The target is a carrier domain-containing protein from an unclassified Streptomyces.

Target sequence: MTAAVRTTLDTVRTLIKGSLEHPALLDRLGDEEDFARAGIGSGELIRIALSLEDELGRPLQDEELLGLTSVRAVASLIGAEAN

Starting antibody Fv, numbered sequentially along each chain: VH: QVQLVQSGAEVKKPGSSVKVSCKASGGSISSALISWVRQAPGQGLEWMGWIISEFGITNYAQKFQGRVIITADESSNTAYMELNSLKSEDTAVYYCAKSELLRLPGGILIPGIEFKIWGQGTMVTVSS VL: DIVLTQTPLSLPVSLGDQASISCRSSQSLLHSNGNSRLHWYLQKPGQSPKLLIYKASNRASGVPDRFSGSGSGTDFTLKISRVEAEDLGVYFCSQDYRTPGITFGAGTKLELK

The predicted pose of the binder on its target:
């Protein structure tokens, strides 16, 4: 794992933390852990999606919305866009 | 079948605030996205923001960020728009409008923002 | 913000004329699913706006088939095949490609000569 990937994951966690009803959930959430199984609900997913659209400066595609399943999945989306 | 009925006209002084209501009938606001759009006299339409009332999620136009507060009360089936620090250029008709929520597989909602149903409008006049 | 430029701003017609209104976007409104995020509204004098066309080409419920929308990406057209008196008013295009970036065109007033 490179330093750039670690920094992207930290950036993603900061973005997600602002979208959660209970931000402390992130302290227990692994990078690969499924958001829905961790108790992240539809309203929180909408907030995450809106924050990502602001970060990317564009709407998310349908495939990208369906792929908002974990911290690592979100980080992969941001990392791909940066290049 | 779904109707949006807005509160009556208001006259305000500069520096004050206004809160306009938008009551839905024939359907619940919790299944809807409610936008606020204004129109200055003789001018075009200007989107101010929206709310997804089910989750209390708001999204504001940059021009109004910090001055507008959009809320909803599901028990009264009513959305509200509050505009603070009023100026004479805020004189306009204020409309609420309803869009359907777009649901995708996996439960994620995207606002699909065709304004299908509009309230009758509320004239707000700001004069010294 | 995405700018929508409507032309003409005023369109004088006689009843029965064909009318054509243009809306041009400062950037593409084409979503990856093939839909262009552009909509058309009519505001009759003293009334609220009403939806005519959504996603460039789809007529809203109850809208007569003399109204048609076309275009994709950046250039869009609303056509009225035979103007009737109830069609007079101001036509607005609107886009929802990005939220919170929803914007409207300045309007085109359809009026009698």
């Amino acid at each position: 794992m490179t330093a750039a990937v670690r920094t992207t994951l930290d950036t993603v966690r900061t973005l997600i933390k602002g979208s959660l009803e209970h931000p402390a959930l992130l302290d227990r959430l692994g990078d690969e852990e499924d958001f829905a199984r961790a108790g992240i609900g539809s309203g929180e997913l909408i907030r995450i999606a809106l924050s990502l659209e602001d970060e990317l400066g564009r709407p998310l595609q349908d495939e990208e919305l369906l792929g908002l399943t974990s911290v690592r999945a979100v980080a992969s989306l941001i990392g791909a866009e940066a290049n | 079948q779904v109707q949006l009925v807005q509160s009556g006209a208001e006259v305000k002084k500069p520096g004050s605030s206004v809160k306009v209501s938008c009551k839905a009938s024939g359907g619940s606001i919790s299944s809807a996205l409610i936008s606020w759009v204004r129109q200055a006299p003789g001018q075009g339409l200007e989107w101010m923001g929206w709310i997804i009332s089910e989750f209390g999620i708001t999204n504001y136009a940059q021009k109004f960020q910090g001055r507008v507060i959009i809320t909803a009360d599901e028990s009264s089936n009513t959305a509200y728009m509050e505009l603070n620090s009023l100026k004479s250029e805020d004189t306009a008709v204020y409309y609420c409008a309803k869009s359907e929520l777009l649901r995708l597989p996996g439960g994620i909602l995207i606002p699909g923002i065709e304004f299908k149903i509009w309230g009758q409008g509320t004239m707000v006049t700001v004069s010294s | 913000d995405i700018v929508l430029t409507q032309t003409p701003l005023s369109l004088p017609v006689s009843l029965g004329d064909q009318a054509s209104i243009s809306c041009r976007s400062s950037q593409s409104l084409l979503h990856s699913n093939g839909n262009s995020r552009l909509h058309w509204y009519l505001q009759k004098p003293g009334q609220s706006p009403k939806l005519l066309i959504y996603k460039a080409s789809n007529r809203a419920s109850g809208v007569p088939d003399r109204f048609s929308g076309s275009g994709s990406g950046t250039d869009f057209t609303l056509k009225i095949s035979r103007v009737e008196a109830e069609d007079l008013g101001v036509y607005f295009c609107s886009q929802d490609y990005r939220t919170p970036g929803i914007t409207f065109g300045a309007g085109t007033k359809l009026e009698l000569k």

Every structure and effect on binding described here comes from computation, not experiment.

## Mutant 1

In the starting design, the first parent sequence, heavy-chain F55 rests against target S42, G43 and I46, and light-chain P100 grazes target D54. Do F55→L and P100→A together compromise binding?

Prediction: Yes, modelled binding is compromised, and neither edit is kept. The mutant has no reliable pose, so its contacts are unknown. Leucine may cover the target helix less well than a flat ring, but either edit could be responsible.

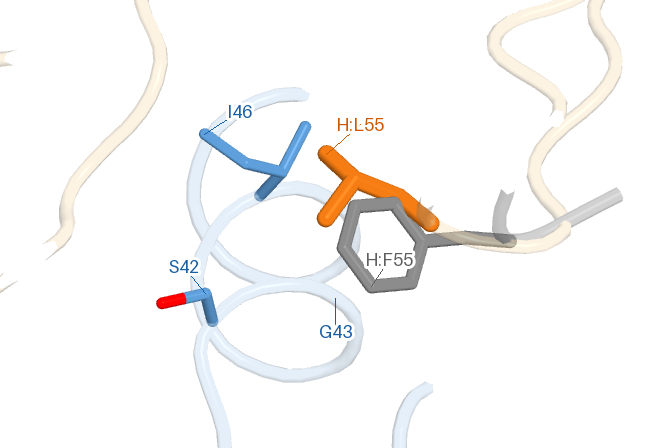
Heavy-chain F55→L, with the old side chain gray, the new one orange, and target S42, G43 and I46 blue. Each close-up shows one of several predicted models, with close polar atoms joined by dashes; only those that persist from model to model count as bonds in the text.

## Mutant 2

Consider heavy-chain F55→T alone, replacing the ring on target S42, G43 and I46 with a small polar side chain. Is it worth making?

Prediction: Probably not; binding is predicted to fall, so F55 stays. No dependable pose emerges, but this single edit shows that the position matters. Target G43 has no side chain, which probably leaves a shallow hollow that phenylalanine fills better than threonine.

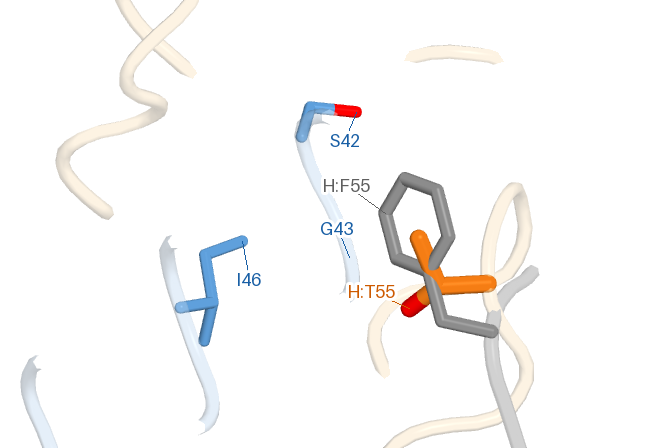
Heavy-chain F55→T beside target S42, G43 and I46.

## Mutant 3

Heavy-chain F55→L, at target S42, G43 and I46, now comes with heavy-chain I108→V, which shortens a residue brushing target L65. Does this mutant bind more tightly than the parent sequence?

Prediction: No, it is expected to bind less tightly and is set aside. Its placement on the target is uncertain. Both edits stay hydrophobic while losing bulk, suggesting that hydrophobicity alone is not enough.

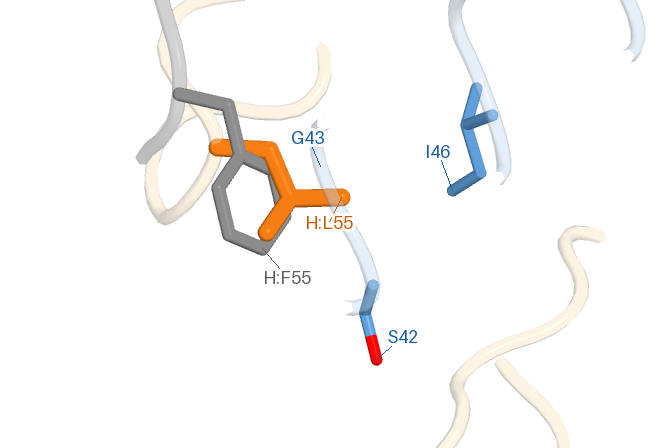
Heavy-chain F55→L with target S42, G43 and I46.

## Mutant 4

Heavy-chain F55 covers target S42, G43 and I46, whereas heavy-chain I110 has no consistent partner. True or false: F55→L with I110→Y would favor binding.

Prediction: False; the pair is computed to disfavor binding and is dropped. There is no trustworthy pose to inspect. Every mutant containing F55→L fares worse, which casts suspicion on that shared edit without isolating it.

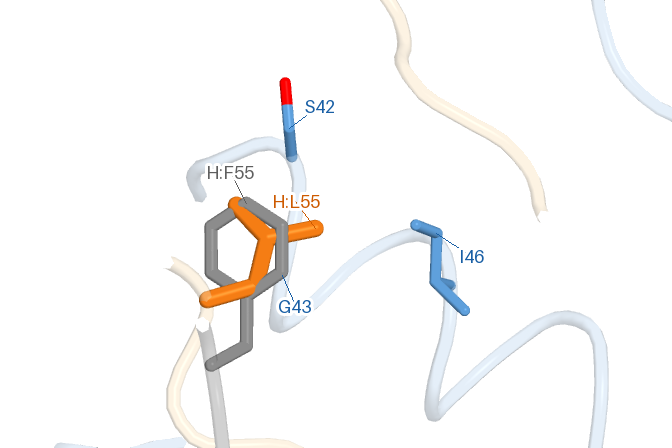
Heavy-chain F55→L near target S42, G43 and I46.

## Mutant 5

Heavy-chain L104 lies against target L65, and light-chain Y97 against target P59. Is it true that L104→N with Y97→V would leave binding unaffected?

Prediction: No, predicted binding drops, and the parent sequence stands. The new contacts cannot be assigned with confidence. Polar asparagine may suit a leucine neighbor poorly, and valine lacks the aromatic face that often favors proline, so either could contribute.

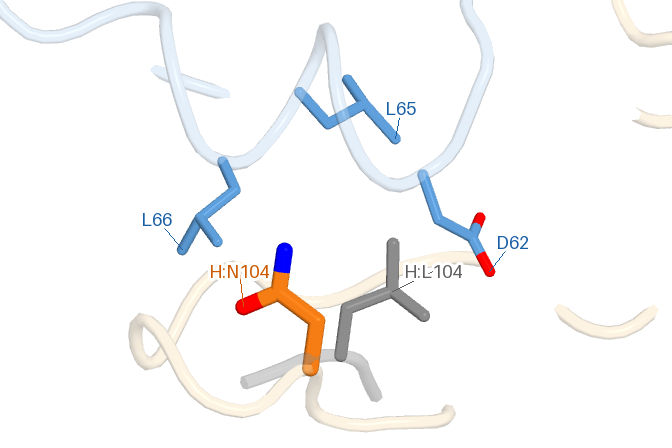
Heavy-chain L104→N with target D62, L65 and L66.

## Mutant 6

Heavy-chain W50 contacts target L50, while heavy-chain F55 meets target S42, G43 and I46. Do W50→Y and F55→A compromise binding?

Prediction: Yes, computed binding suffers, and both edits are discarded. The mutant finds no convincing pose. Shrinking both aromatic residues plausibly removes hydrophobic cover from the target helix, though their separate costs are unknown.

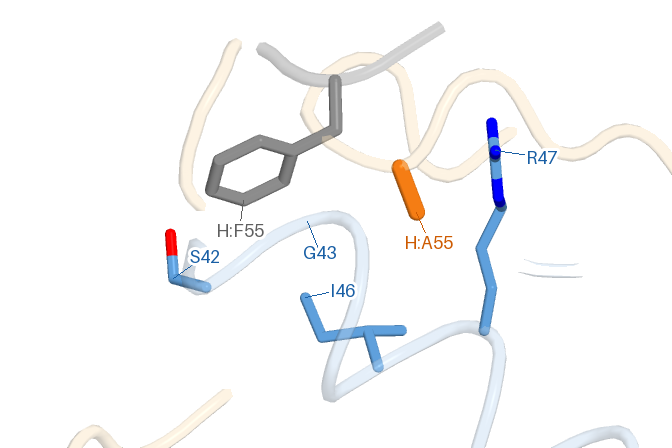
Heavy-chain F55→A with target S42, G43, I46 and R47.

## Mutant 7

Heavy-chain G56 has no stable target contact, and light-chain R98 touches target G57 and hydrogen-bonds to its backbone. Are G56→L and R98→Y worth making?

Prediction: Not for binding; little change is expected, and neither is adopted. Light-chain Y98 lies against target E53, G57 and R58, while heavy-chain L56 just reaches target R47. The broader packing may offset the lost hydrogen bond.

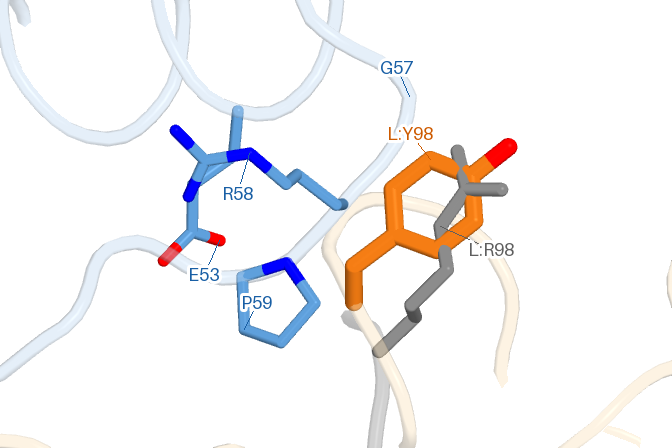
Light-chain R98→Y with target E53, G57, R58 and P59.

## Mutant 8

Heavy-chain I57 sits against target G43, I46 and R47, and heavy-chain I108 skims target L65. Does the mutant with I57→V and I108→M bind more tightly than the parent sequence?

Prediction: No, it is modelled to bind about as tightly, so the parent sequence stays. Heavy-chain V57 keeps target G43 and R47 but loses I46, while heavy-chain M108 meets target L45. A small hydrophobic loss and gain may cancel.

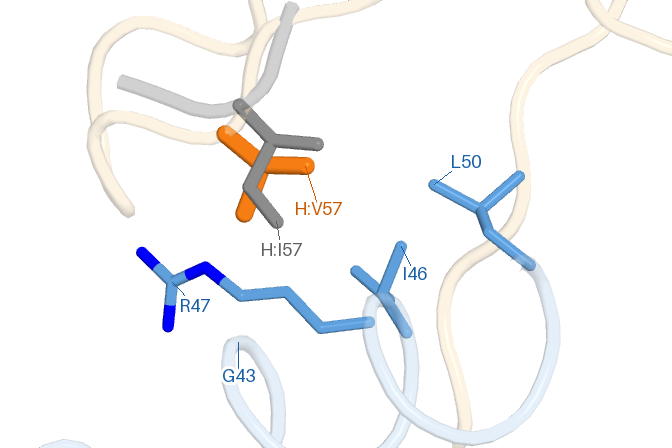
Heavy-chain I57→V with target G43, I46, R47 and L50.

## Mutant 9

Light-chain T99 makes only glancing contact with target L50 and E53. True or false: relative to the parent sequence, T99→R would favor binding.

Prediction: True. Predicted binding improves, and T99→R joins the parent sequence. The arginine lightly touches target L50, E53, D54 and P59. A long, positive side chain probably suits the acidic E53 and D54, although no firm contact accounts for the gain.

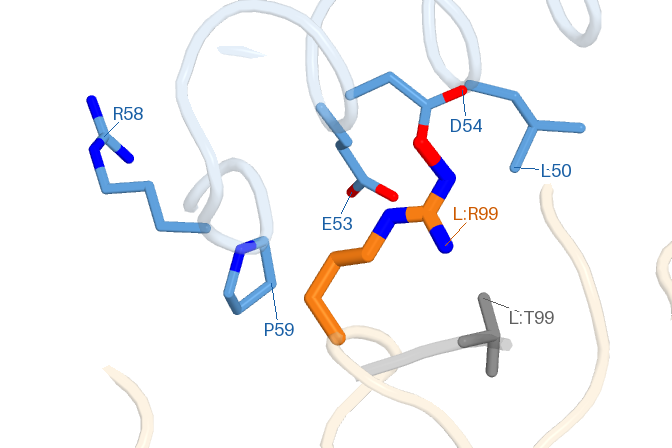
Light-chain T99→R with target L50, E53, D54, R58 and P59, the old binder superimposed on the new pose.

## Mutant 10

Light-chain Y97 leans on target P59. Is it true that Y97→L would leave binding unaffected?

Prediction: No, binding is expected to drop, and Y97 is retained. The mutant's pose is too uncertain to describe. Since leucine is also hydrophobic, the likely loss is something particular to tyrosine, such as a flat ring facing the proline.

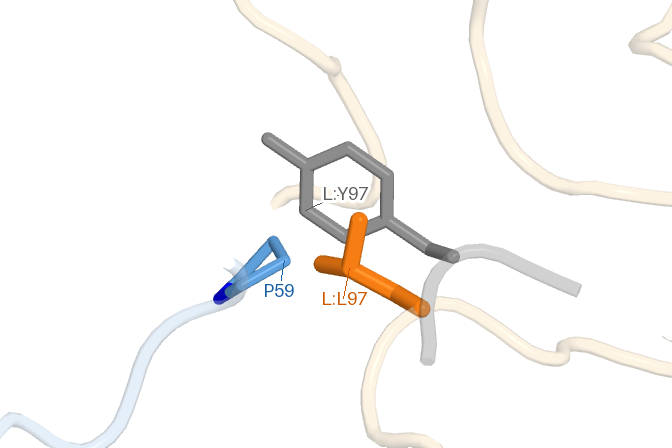
Light-chain Y97→L beside target P59.

## Mutant 11

Light-chain H31 hydrogen-bonds to the backbone of target L60 and touches Q61, while light-chain P100 now lacks a steady partner. Do H31→Y and P100→R compromise binding?

Prediction: They don't; they greatly strengthen predicted binding, and both are carried forward. The pose shifts. Light-chain R100 forms salt bridges with target E53 and D54, lies along target L50 and hydrogen-bonds to its backbone. Light-chain Y31 meets target P59. New hydrogen bonds also join the light-chain S32 backbone to target Q61, and light-chain R99 to the target L60 backbone. Charge pairing is a plausible driver, but neither edit is tested alone.

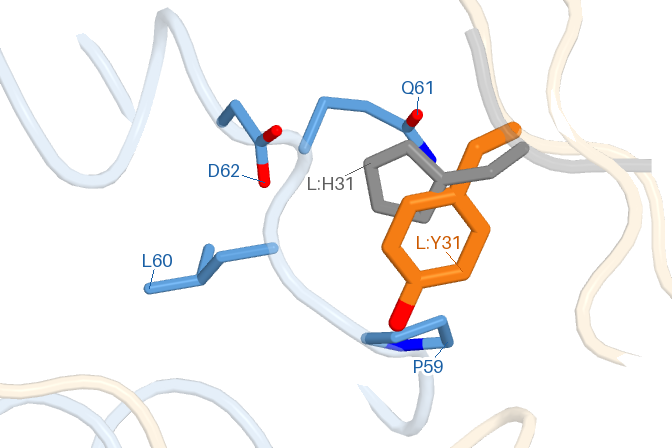
Light-chain H31→Y with target P59, L60, Q61 and D62.

## Mutant 12

Heavy-chain I57 contacts target G43, I46 and R47, and light-chain R100 engages target L50, E53 and D54. Are I57→Q and R100→H worth making?

Prediction: Probably not; binding is predicted to fall steeply, and both are rejected. Heavy-chain Q57 keeps only target R47, adding a hydrogen bond there, and light-chain H100 merely grazes the arginine's partners. Heavy-chain P105 and L109 lose target L66 and I46 respectively, and the heavy-chain F55 backbone loses a hydrogen bond to target R47. Histidine is shorter and mostly neutral, so lost salt bridges probably compound the lost packing.

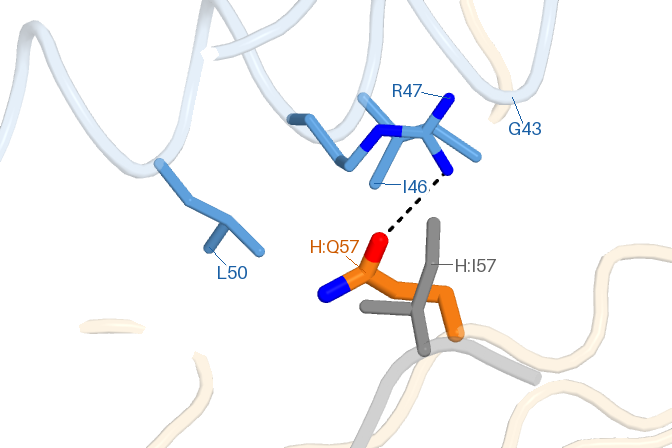
Heavy-chain I57→Q with target G43, I46, R47 and L50.

## Mutant 13

Light-chain S32 rests on target Q61 and hydrogen-bonds to Q61 and E63, while light-chain R98 now only brushes target E53 and P59. Does the mutant with S32→T and R98→S bind more tightly than the parent sequence?

Prediction: Yes, it is computed to bind more tightly and becomes the parent sequence. Threonine retains a hydroxyl and the same hydrogen bonds, and light-chain S98 brushes the same residues. Light-chain Y31 trades target P59 for D62. These contacts do not clearly explain the gain, though branched threonine might steady its loop.

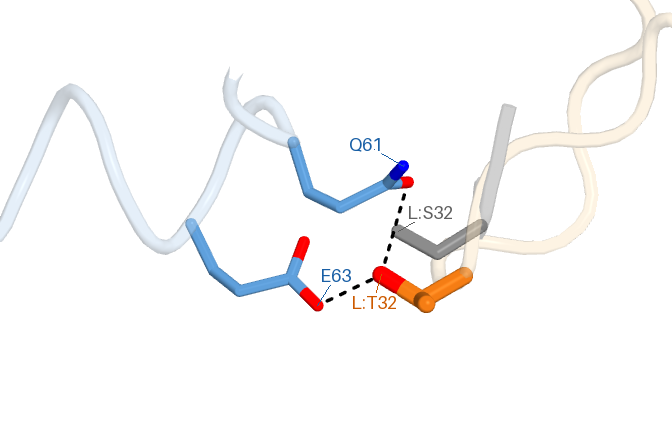
Light-chain S32→T with target Q61 and E63.

## Mutant 14

Heavy-chain G56 still makes no lasting contact, and light-chain Y97 sits on target P59. True or false: G56→D with Y97→L would favor binding.

Prediction: False; modelled binding weakens, and neither edit is kept. Heavy-chain D56 finds no partner, and light-chain L97 hardly reaches target P59, although light-chain S98 now meets it. Heavy-chain I52 loses target I46, light-chain N33 its hydrogen bond to target D62, and light-chain R99 its salt bridge with target E53. Y97→L is the likelier cause, given its result alone.

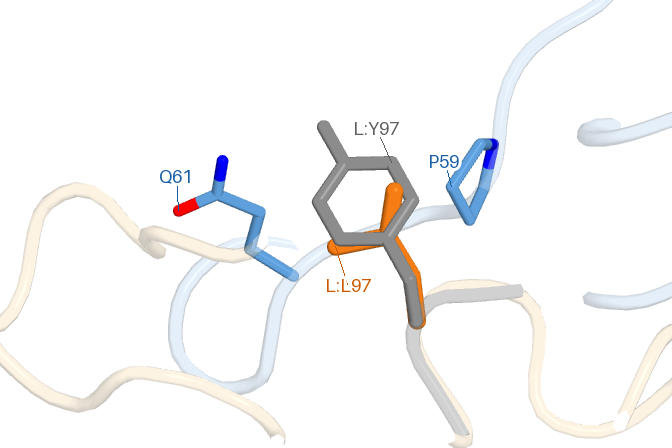
Light-chain Y97→L with target P59 and Q61.

## Mutant 15

Heavy-chain I110 now rests against target L65, and light-chain Y97 against target P59. Is it true that I110→M with Y97→G would leave binding unaffected?

Prediction: No, computed binding drops, and the parent sequence stands. Heavy-chain M110 spans target I46, A49 and L65, and heavy-chain W50 and light-chain R99 gain target L50. However, light-chain G97 scarcely touches target P59, and hydrogen bonds vanish from light-chain T32 to target E63 and from R99 to the target L60 backbone. Losing the tyrosine may outweigh the added packing.

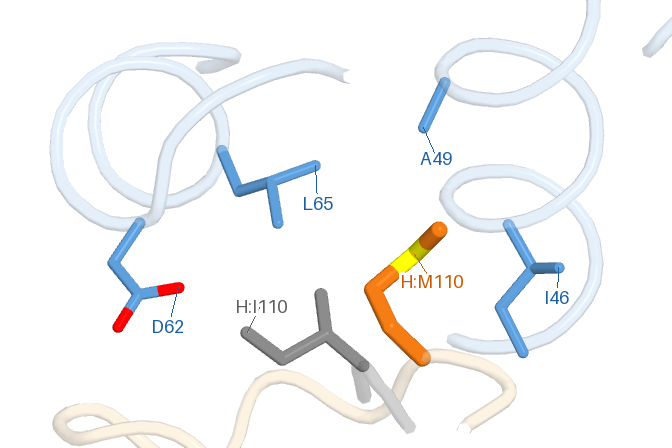
Heavy-chain I110→M with target I46, A49, D62 and L65.

## Mutant 16

Heavy-chain I57 covers target G43, I46 and R47, and heavy-chain G106 skims target A36 and L45. Do I57→N and G106→P compromise binding?

Prediction: Yes, predicted binding is severely compromised, and both are dropped. Heavy-chain N57 exchanges its packing for a hydrogen bond to the target G43 backbone, while heavy-chain P106 meets target T69. As with glutamine, a polar contact may be a poor substitute for hydrophobic cover, though proline could also distort its loop.

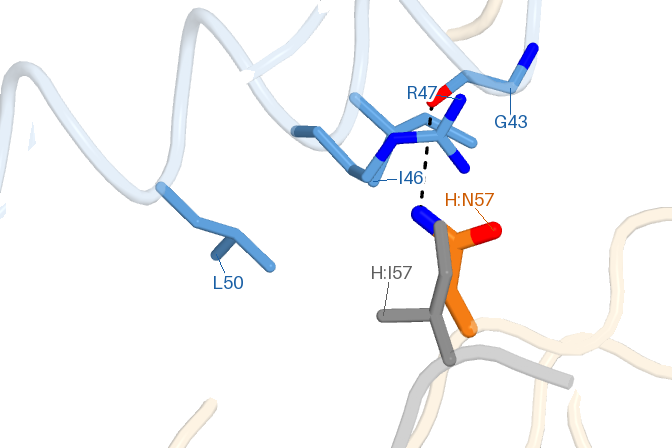
Heavy-chain I57→N with target G43, I46, R47 and L50.

## Mutant 17

Light-chain Y31 lies across target Q61 and D62. Is Y31→D worth making?

Prediction: Probably not; a loss of binding is predicted, so Y31 stays. The aspartate places its negative charge near target D62. Light-chain Y97 gains a hydrogen bond to target Q61, but light-chain T32 and N33 lose hydrogen bonds to target Q61 and D62 respectively, and light-chain R99 loses its bridge to target E53. Repulsion and the missing ring probably unsettle this network.

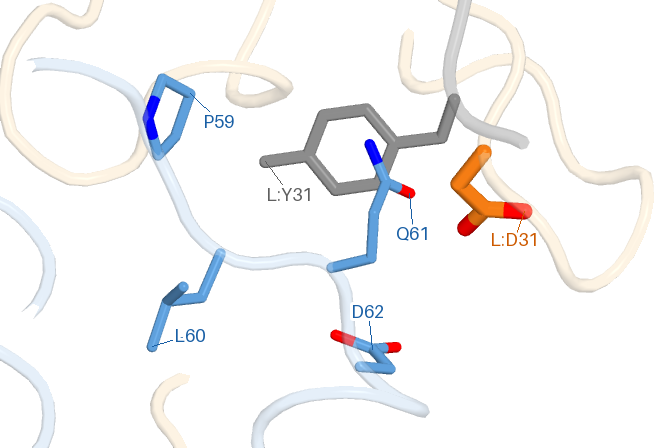
Light-chain Y31→D with target P59, L60, Q61 and D62.

## Mutant 18

Heavy-chain F55 contacts target S42, G43 and I46, while light-chain R100 lies on target L50 and pairs with E53 and D54. Does the mutant with F55→I and R100→K bind more tightly than the parent sequence?

Prediction: No, it is expected to bind far less tightly and is discarded. Light-chain K100 keeps only the bridge to target D54. Heavy-chain I55 loses target S42 but gains a backbone hydrogen bond to target R47. Heavy-chain I57 gains target L50, and heavy-chain I52 loses target I46. Charge and hydrophobicity are preserved, so shape probably matters at one or both sites.

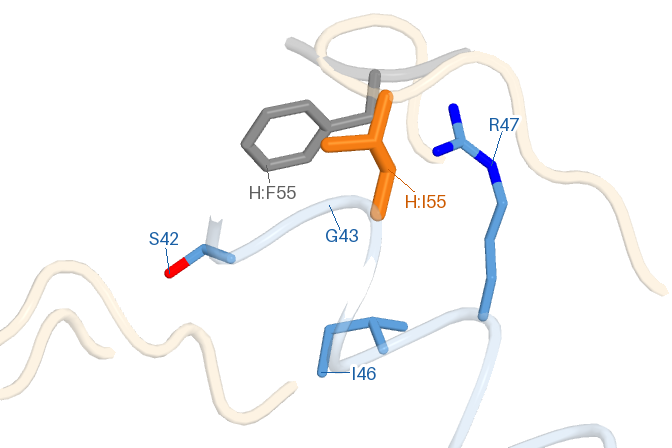
Heavy-chain F55→I with target S42, G43, I46 and R47.

## What the predictions favor

The best design is mutant 13, with far stronger predicted binding than the start. It carries light-chain H31→Y, S32→T, R98→S, T99→R and P100→R, and its heavy chain is unchanged.

Final sequence: VH: QVQLVQSGAEVKKPGSSVKVSCKASGGSISSALISWVRQAPGQGLEWMGWIISEFGITNYAQKFQGRVIITADESSNTAYMELNSLKSEDTAVYYCAKSELLRLPGGILIPGIEFKIWGQGTMVTVSS VL: DIVLTQTPLSLPVSLGDQASISCRSSQSLLYTNGNSRLHWYLQKPGQSPKLLIYKASNRASGVPDRFSGSGSGTDFTLKISRVEAEDLGVYFCSQDYSRRGITFGAGTKLELK

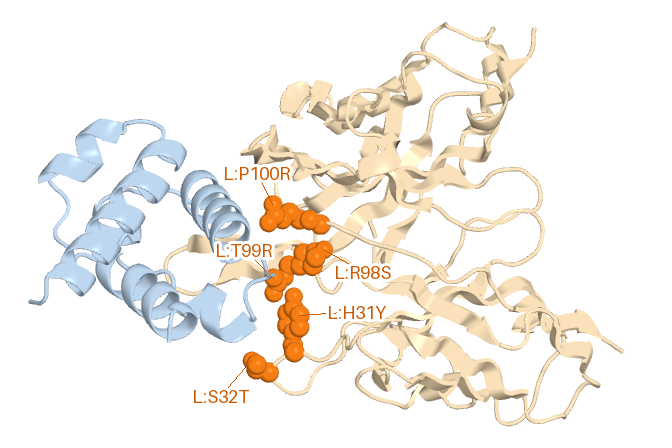
The whole final complex, with the target pale blue, the binder pale orange, and side chains that differ from the start as orange spheres.

The predictions favor a hydrophobic heavy-chain surface. Aromatic F55 and aliphatic I52 and I57 cover the target helix around G43 and I46. Heavy-chain L104, I108, L109 and I110 meet target L66, L45, I46 and L65 respectively.

On the light chain, they favor positive charge, aromatic rings and hydrogen-bonding groups. R100 pairs with target E53 and D54, R99 with target E53 and D62, and R37 with target D62. Light-chain Y97 covers target P59, and Y31 covers target Q61 and D62, while light-chain T32 and N33 hydrogen-bond along target Q61 to E63.

The predictions argue most directly against removing the rings at heavy-chain 55 and light-chain 97, or placing an acid at light-chain 31. Paired edits also caution against polar residues at heavy-chain 57 and against replacing light-chain R100, even with lysine.